# Designing a minibinder against a Luteimonas NUDIX hydrolase

Our target was a NUDIX hydrolase from Luteimonas, a member of an enzyme family that typically cleaves nucleoside diphosphate derivatives.

Target sequence: MAKPTVAGPPVVNERGERLLAFHAAHASPPPRPADFALVLASRGSQVLLVRNARRGLWELPGGWIEPGEAAEHCALRELHEESGYRATALRALGWIGIAGTATGNGAPSTGAIFAARIDGEHAFLAGDEISDAALWLPAALPPDTSAIDAWLVARLAMPE

We began with a helical minibinder of 94 residues: GFTPEEEALIEAAAAFLPPEQAAIVRRYLAMSKEEQREFYATASEEDINRLEDAFRGFMIALKAVLEALREIDGPGSEPSRRRRALFRRVSLDQ

Predicted starting complex, target first:
């Protein structure tokens, strides 16, 4: 696998995590199974972000893929748990590799990235871990959006 | 508190981490919920970042441990359900 996946200046979020790689769904799979899933959920031209209660940052919905759970199931579960939305369709957009400051066994974590449409009704239930959920235009994300998530929105939300 | 089985699983996963990161994970998991909230309210950004980086490695290792045991015990078994619940319980994401 000797192809460039991210060009330009490093993308580093507020945690010091670095975006190492991005692979579009039709290019090649990541070298290892995904550890987490993220969902680019949209209604019309707007994308859904959720606000992390601990850090106060806006992020894409998502989370760790549980033992025995398919990445697609994780994406839909996390979307519903964090925002109340259910989606009827899910499309793989690609994978990312990210690293923090740790280099243990050296493997970065791998995230599976999905697109979803928010077509149904929902009830948002503000909770202890997610303080808000809202739709945003990709060109006008809140300034406290996590930098890797903002990069993904800018790169992947533009088909509309 | 964790049961002895849960502690053994946590220790098996922590063994894959560098010692400093394993210590960070153990310290945090030994905290009460109130102590965990106080940590996030008062710790430096650098210390929070170290915690979260350590937990990234920990969750990856824990999942590998639990997947191996799931293959032995079978999906949907009571031990596999308890281990999945442990995975969610120790996650920093809520």

The site on the target included a strand bearing W64, the loop from I65 to G68 just after it, a loop around T101, and a basic patch formed by R15, R54 and R55. The binder faced it mainly with helices 4 and 5. Every structure and binding effect here was computed, and none was measured.

In each round, a script mutated the best design so far, which I'll call the working design, and the variant was compared with it.

## 1. I60S and R88F

We started with I60S in helix 4 and R88F in helix 5. Predicted binding was greatly reduced, and the variant could not be placed reliably on the target. I60 had rested against the target's D35 and W64, while R88 formed salt bridges to its E66 and E81. Serine offers little hydrophobic surface and phenylalanine has no charge, so either loss could have been responsible.

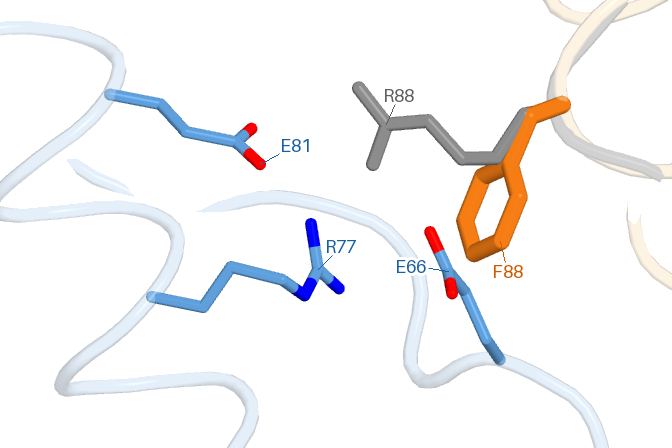
R88F near the target's E66, R77 and E81, with the variant laid onto the earlier pose, the old side chain gray, the new one orange and target residues blue. Only one of the repeated predictions is pictured each time, with dashes for its possible hydrogen bonds; the description keeps to bonds found in a majority of the models.

## 2. Q21F and D53Q

Next came Q21F in helix 2 and D53Q in helix 4, which left predicted binding essentially unchanged. Q21 had only grazed the target's A102, and phenylalanine found no lasting partner. D53 had hydrogen-bonded to the target's T101 and A102; glutamine reached the backbone of its R15 instead, perhaps an even trade. We stayed with the starting design.

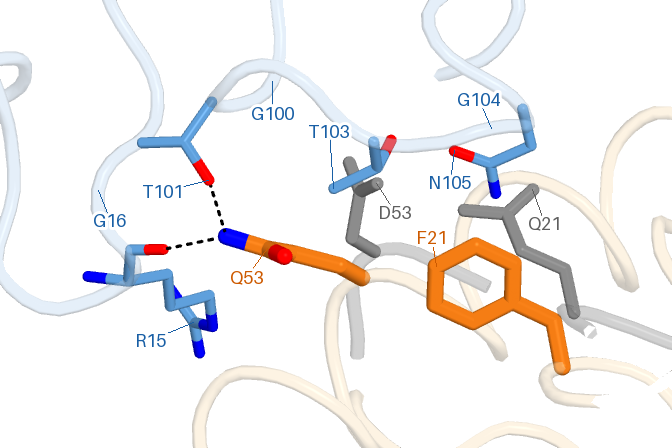
D53Q and Q21F, shown with the target's R15, G16 and the loop around T101.

## 3. E52A and R70A

With E52A and R70A, both in helix 4, predicted binding stayed about the same. Position 52 gave up salt bridges to the target's R15 and R55, though alanine still touched R15, and position 70 lost contact with the target's G68. New hydrogen bonds from the binder's N49 and R56 to the target backbone may have compensated. Neither mutation was kept.

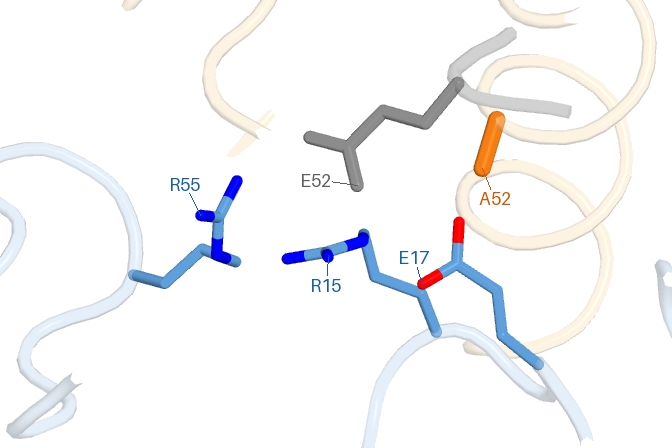
E52A beside the target's R15, E17 and R55.

## 4. F87L and Q94H

F87L in helix 5, together with Q94H at the tip of the tail, sharply reduced predicted binding. No dependable complex emerged. F87 had nestled against the target's W64, E66 and P67, whereas Q94 only brushed its R54 and E129. I'd suspect the lost ring, since leucine is smaller and lacks a flat face, but the pairing left that unproven.

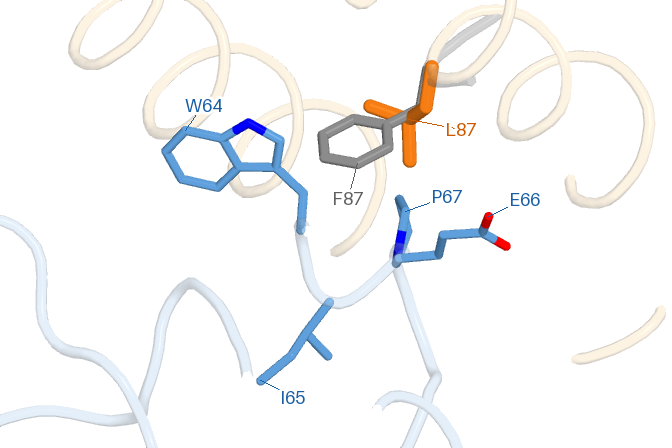
F87L, overlaid on the earlier pose, with the target's W64 through P67.

## 5. E67K and R84K

Now take E67K in helix 4 and R84K in helix 5. Here predicted binding fell steeply. E67 had lain against the target's P67 and hydrogen-bonded to the G68 backbone; lysine hardly reached P67. K84 still touched the target's E66, but lacked arginine's salt bridges to E66 and E69. Keeping the positive charge had not preserved those interactions.

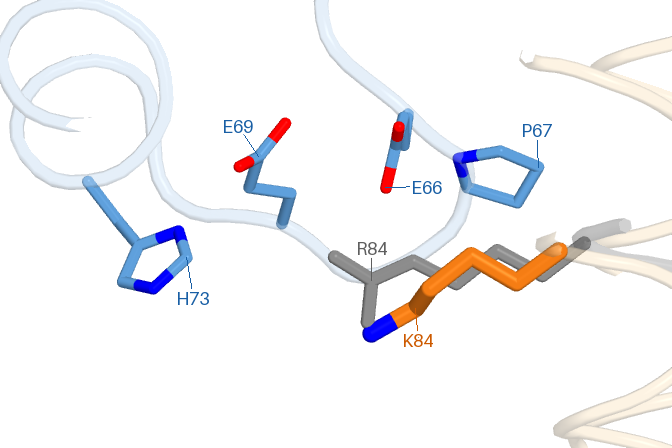
R84K among the target's E66, P67, E69 and H73.

## 6. F87R and Q94R

This round combined F87R with Q94R, and predicted binding was greatly reduced. The variant had no trustworthy placement, so its new contacts could not be read. Arginine at 87 put a flexible, charged group where a ring had met the target's W64 and P67. As in round 4, both positions changed, so suspicion of 87 remained an inference.

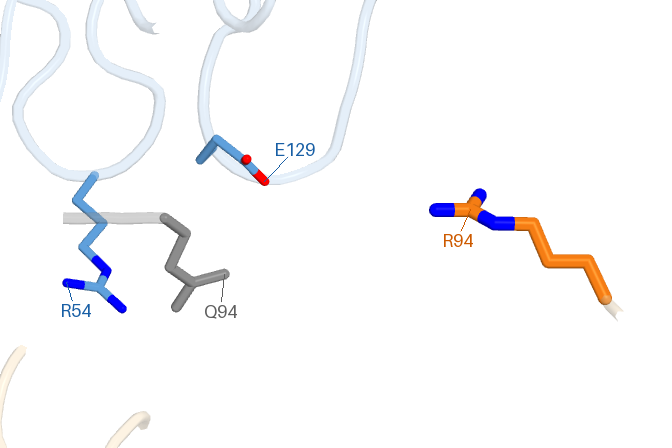
Q94R, superimposed on the earlier pose, near the target's R54 and E129.

## 7. L92I and Q94R

L92I and Q94R, both in the tail, improved predicted binding. The backbone hydrogen bond at 92 moved from the target's R54 to its W64. Where glutamine had made only glancing contact, R94 lay against the target's F36 and L38, hydrogen-bonded to the L60 backbone and formed a salt bridge with D149, despite the nearby positive charge of R15.

Arginine's long stem and charged tip plausibly suited this partly hydrophobic, partly acidic pocket, although the credit belonged to the pair. Q94R had also been present in round 6, which pointed further toward F87R as the trouble there. This variant became the working design.

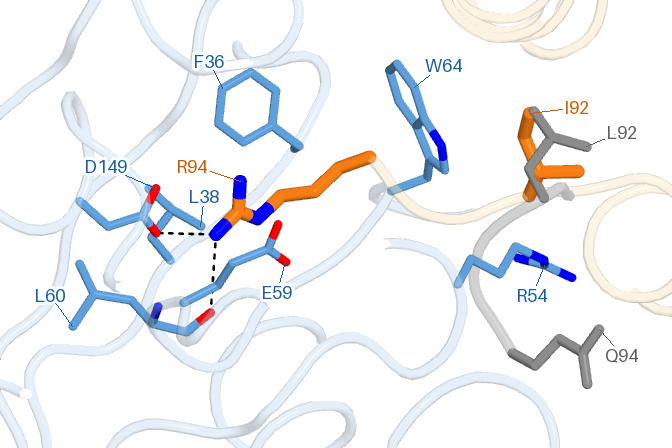
Q94R and L92I, with the old binder laid onto the new pose, near the target's F36, L38, R54, L60, W64 and D149.

## 8. R88Q and R94Y

We then tried R88Q and R94Y. There was a large reduction in predicted binding, with no reliable pose. Both replacements were neutral, so R88's salt bridge to the target's E66 and R94's to its D149 were removed together. This round alone could not separate their costs.

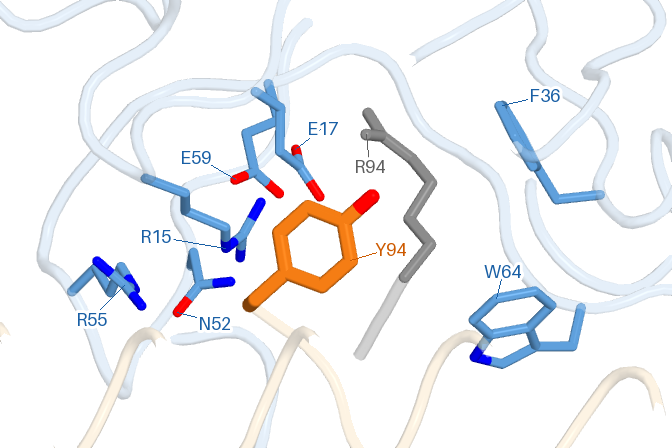
R94Y, laid onto the earlier pose, with target residues including R15, F36, E59 and W64.

## 9. Y40M and D53T

Y40M in helix 3, paired with D53T, reduced predicted binding. Methionine maintained tyrosine's contact with the target's R54. In the working design, D53 hydrogen-bonded to the backbone of the target's G106, while threonine merely skimmed that loop. Losing this bond without a substitute may have mattered, as may losing the ring at 40.

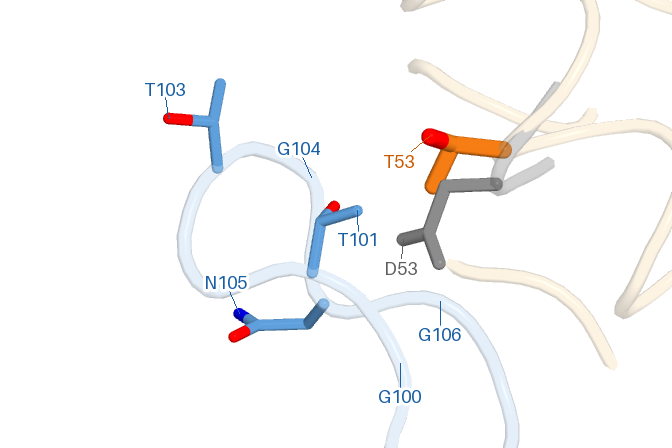
D53T beside the target's loop from G100 to G106.

## 10. R88Y and R94T

For R88Y with R94T, predicted binding dropped heavily, and the complex could not be modelled with confidence. Tyrosine could not reproduce the charge pairing with the target's E66, and threonine was probably too short to span the pocket from F36 to D149. Every variant lacking R88 had now fared badly, though always with a second mutation.

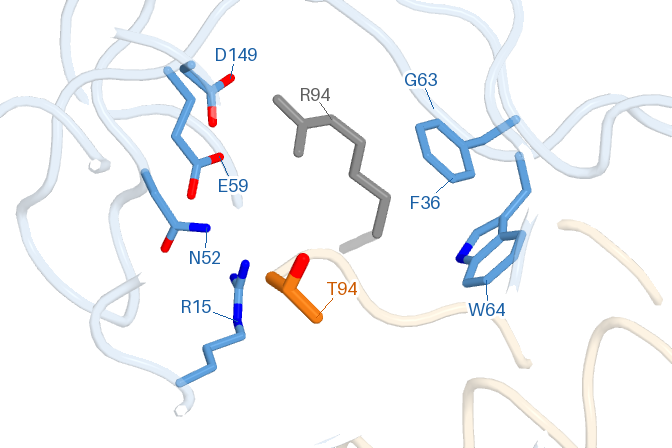
R94T, overlaid on the earlier pose, with target residues including F36, E59, W64 and D149.

## 11. N49A and D53H

N49A and D53H, both in helix 4, gave reduced predicted binding. N49 had touched the target's R15 and hydrogen-bonded to R55; alanine retained only faint contact with R15. Histidine, like threonine, lost the bond to the target's G106. Glutamine had found another partner in round 2, so position 53 may have needed a hydrogen bond more than aspartate itself.

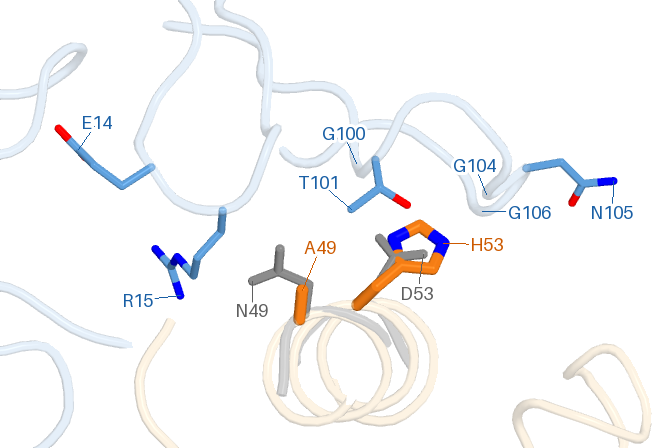
D53H and N49A, with the target's E14, R15 and the loop from G100 to G106.

## 12. E45Y and K63T

Staying in helix 4, we came to E45Y and K63T. Predicted binding was reduced by a wide margin. E45 had been marginal, just brushing the target's E14, and tyrosine made no stable contact. K63 had hydrogen-bonded to the target's I65 backbone and leaned on P67; threonine did neither, probably for lack of reach. The binder's R94 also lost its bond to the target's L60.

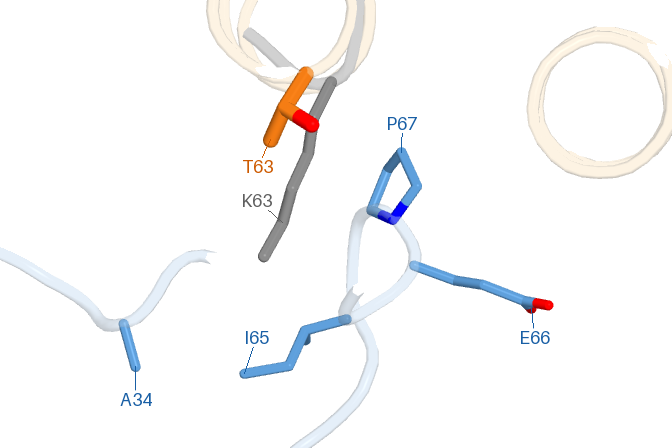
K63T near the target's A34, I65, E66 and P67.

## 13. R56Y and R70V

The helix 4 mutations R56Y and R70V greatly reduced predicted binding and left the pose uncertain. R56 had contacted the target's W64 and S109 and formed a salt bridge with E17, which a rigid, neutral tyrosine could not supply. R70, beside the target's G68, had been replaced without apparent cost in round 3, making position 56 the likelier cause.

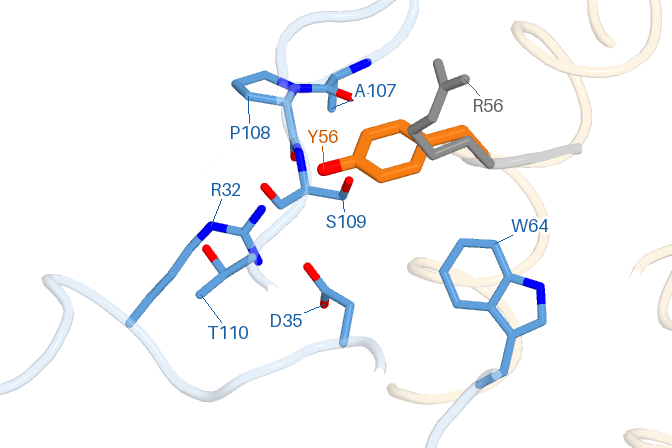
R56Y, superimposed on the earlier pose, with target residues including D35, W64 and S109.

## 14. K63H and R94D

When K63H was combined with R94D, predicted binding again fell a long way, with no credible placement. Histidine may have been unable to reach the target's I65 backbone as lysine did. Aspartate brought a short, negative side chain to a pocket containing the target's D149, where repulsion would be expected. Either could have explained the result.

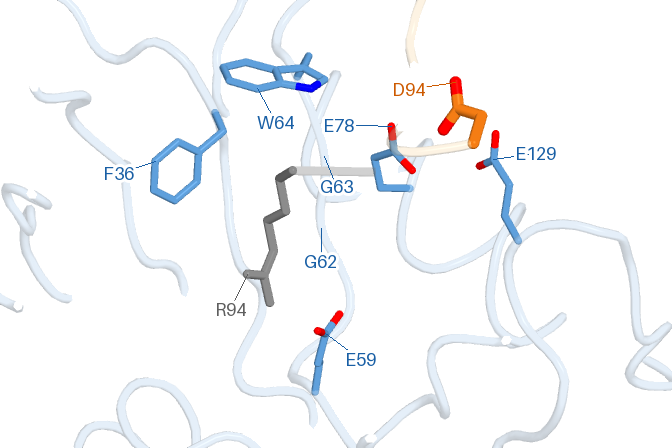
R94D, laid onto the earlier pose, with target residues including F36, E59, E78 and E129.

## 15. I48K and S91A

Next were I48K in helix 4 and S91A in the tail, and predicted binding was improved. Isoleucine had scarcely met the target's R55, whereas the longer lysine lay against it, presumably through its hydrocarbon stem, since both are positive. Position 91 stayed in light contact with the target's W64, and the binder's R37 lost a salt bridge to the target's D128. These contacts did not clearly explain the gain. Both mutations joined the working design.

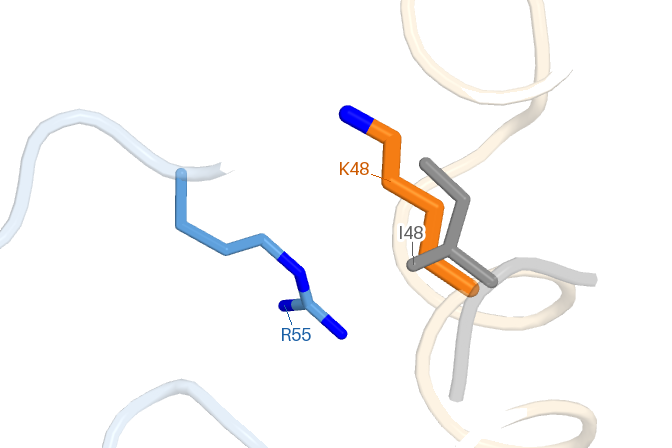
I48K next to the target's R55.

## 16. N49D and R50M

The neighboring helix 4 mutations N49D and R50M produced a large fall in predicted binding, and no convincing pose. R50 had no persistent target contact, while N49 engaged the target's R15 and R55. You might expect aspartate to suit those arginines, so the contacts offered no simple explanation. The amide may have mattered, or R50 may have supported the binder's own fold.

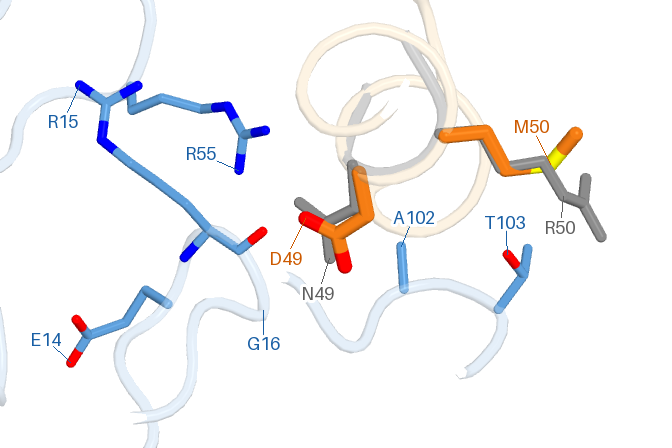
N49D and R50M, overlaid on the earlier pose, near target residues including E14, R15, R55 and A102.

## 17. D93R and R94Y

With D93R and R94Y in the tail, predicted binding was effectively unchanged. D93 had formed a salt bridge with the target's R15 and hydrogen bonds to N52 and W64. R93 instead paired with the target's E59 and E82 and took over R94's bond to the L60 backbone, while Y94 settled against F36, L38 and W64.

The tail seemed to have divided arginine's job between neighbors. That could explain why R94Y was tolerated here but not in round 8, although R88 had also been lost there. We kept the working design.

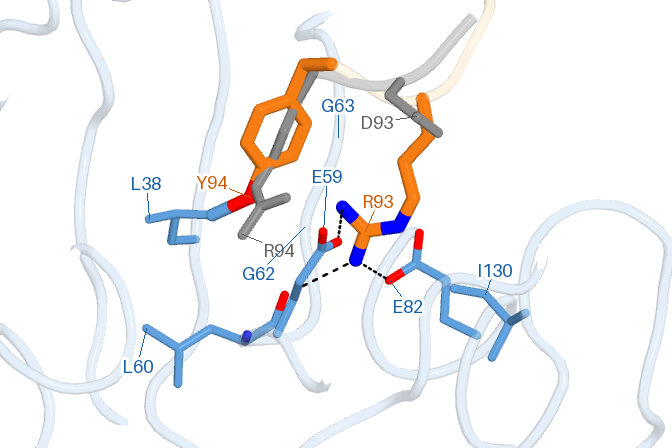
R94Y and D93R, with target residues including L38, E59, L60 and E82.

## What this target wants from a binder

The best design came from round 15. It carried I48K, S91A, L92I and Q94R, with a confidently modelled interface and predicted binding greatly improved over the start.

Final sequence: GFTPEEEALIEAAAAFLPPEQAAIVRRYLAMSKEEQREFYATASEEDKNRLEDAFRGFMIALKAVLEALREIDGPGSEPSRRRRALFRRVAIDR

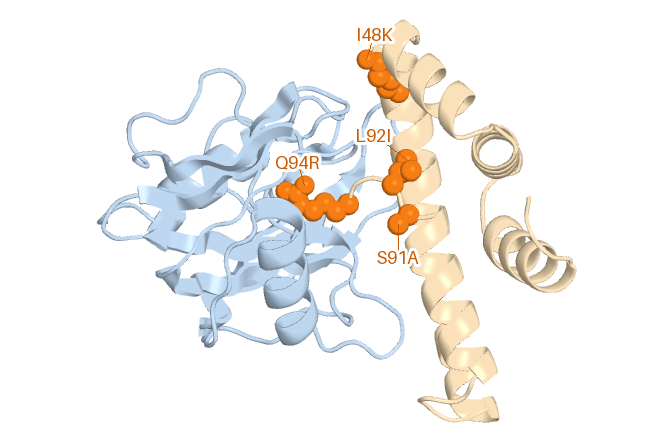
The final complex, with the target pale blue, the binder pale orange and side chains that differ from the start as orange spheres.

Because mutations came in pairs, each preference here is an inference. The predictions favored an aromatic ring at binder position 87 against the target's W64 and P67, with hydrophobic M59 and I60 nearby. They favored long, basic side chains too: R56 for the target's E17, K63 for its I65 backbone, and R84 and R88 around its E66. The binder's E67 added a hydrogen bond to the target's G68.

Beside the target's R15 and R55, they favored the binder's N49, with lysine at 48 alongside alanine at 91. Position 53 appeared to suit aspartate or glutamine, while 21, 52 and 70 tolerated the changes seen in rounds 2 and 3.

In the tail, they favored isoleucine at 92 and an arginine reaching the target's E59 and L60, either from 94 or from 93 with tyrosine beside it. They argued against removing the ring at 87, shortening or neutralizing the basic side chains at 56, 63 and 88, and placing a small or acidic residue at 94.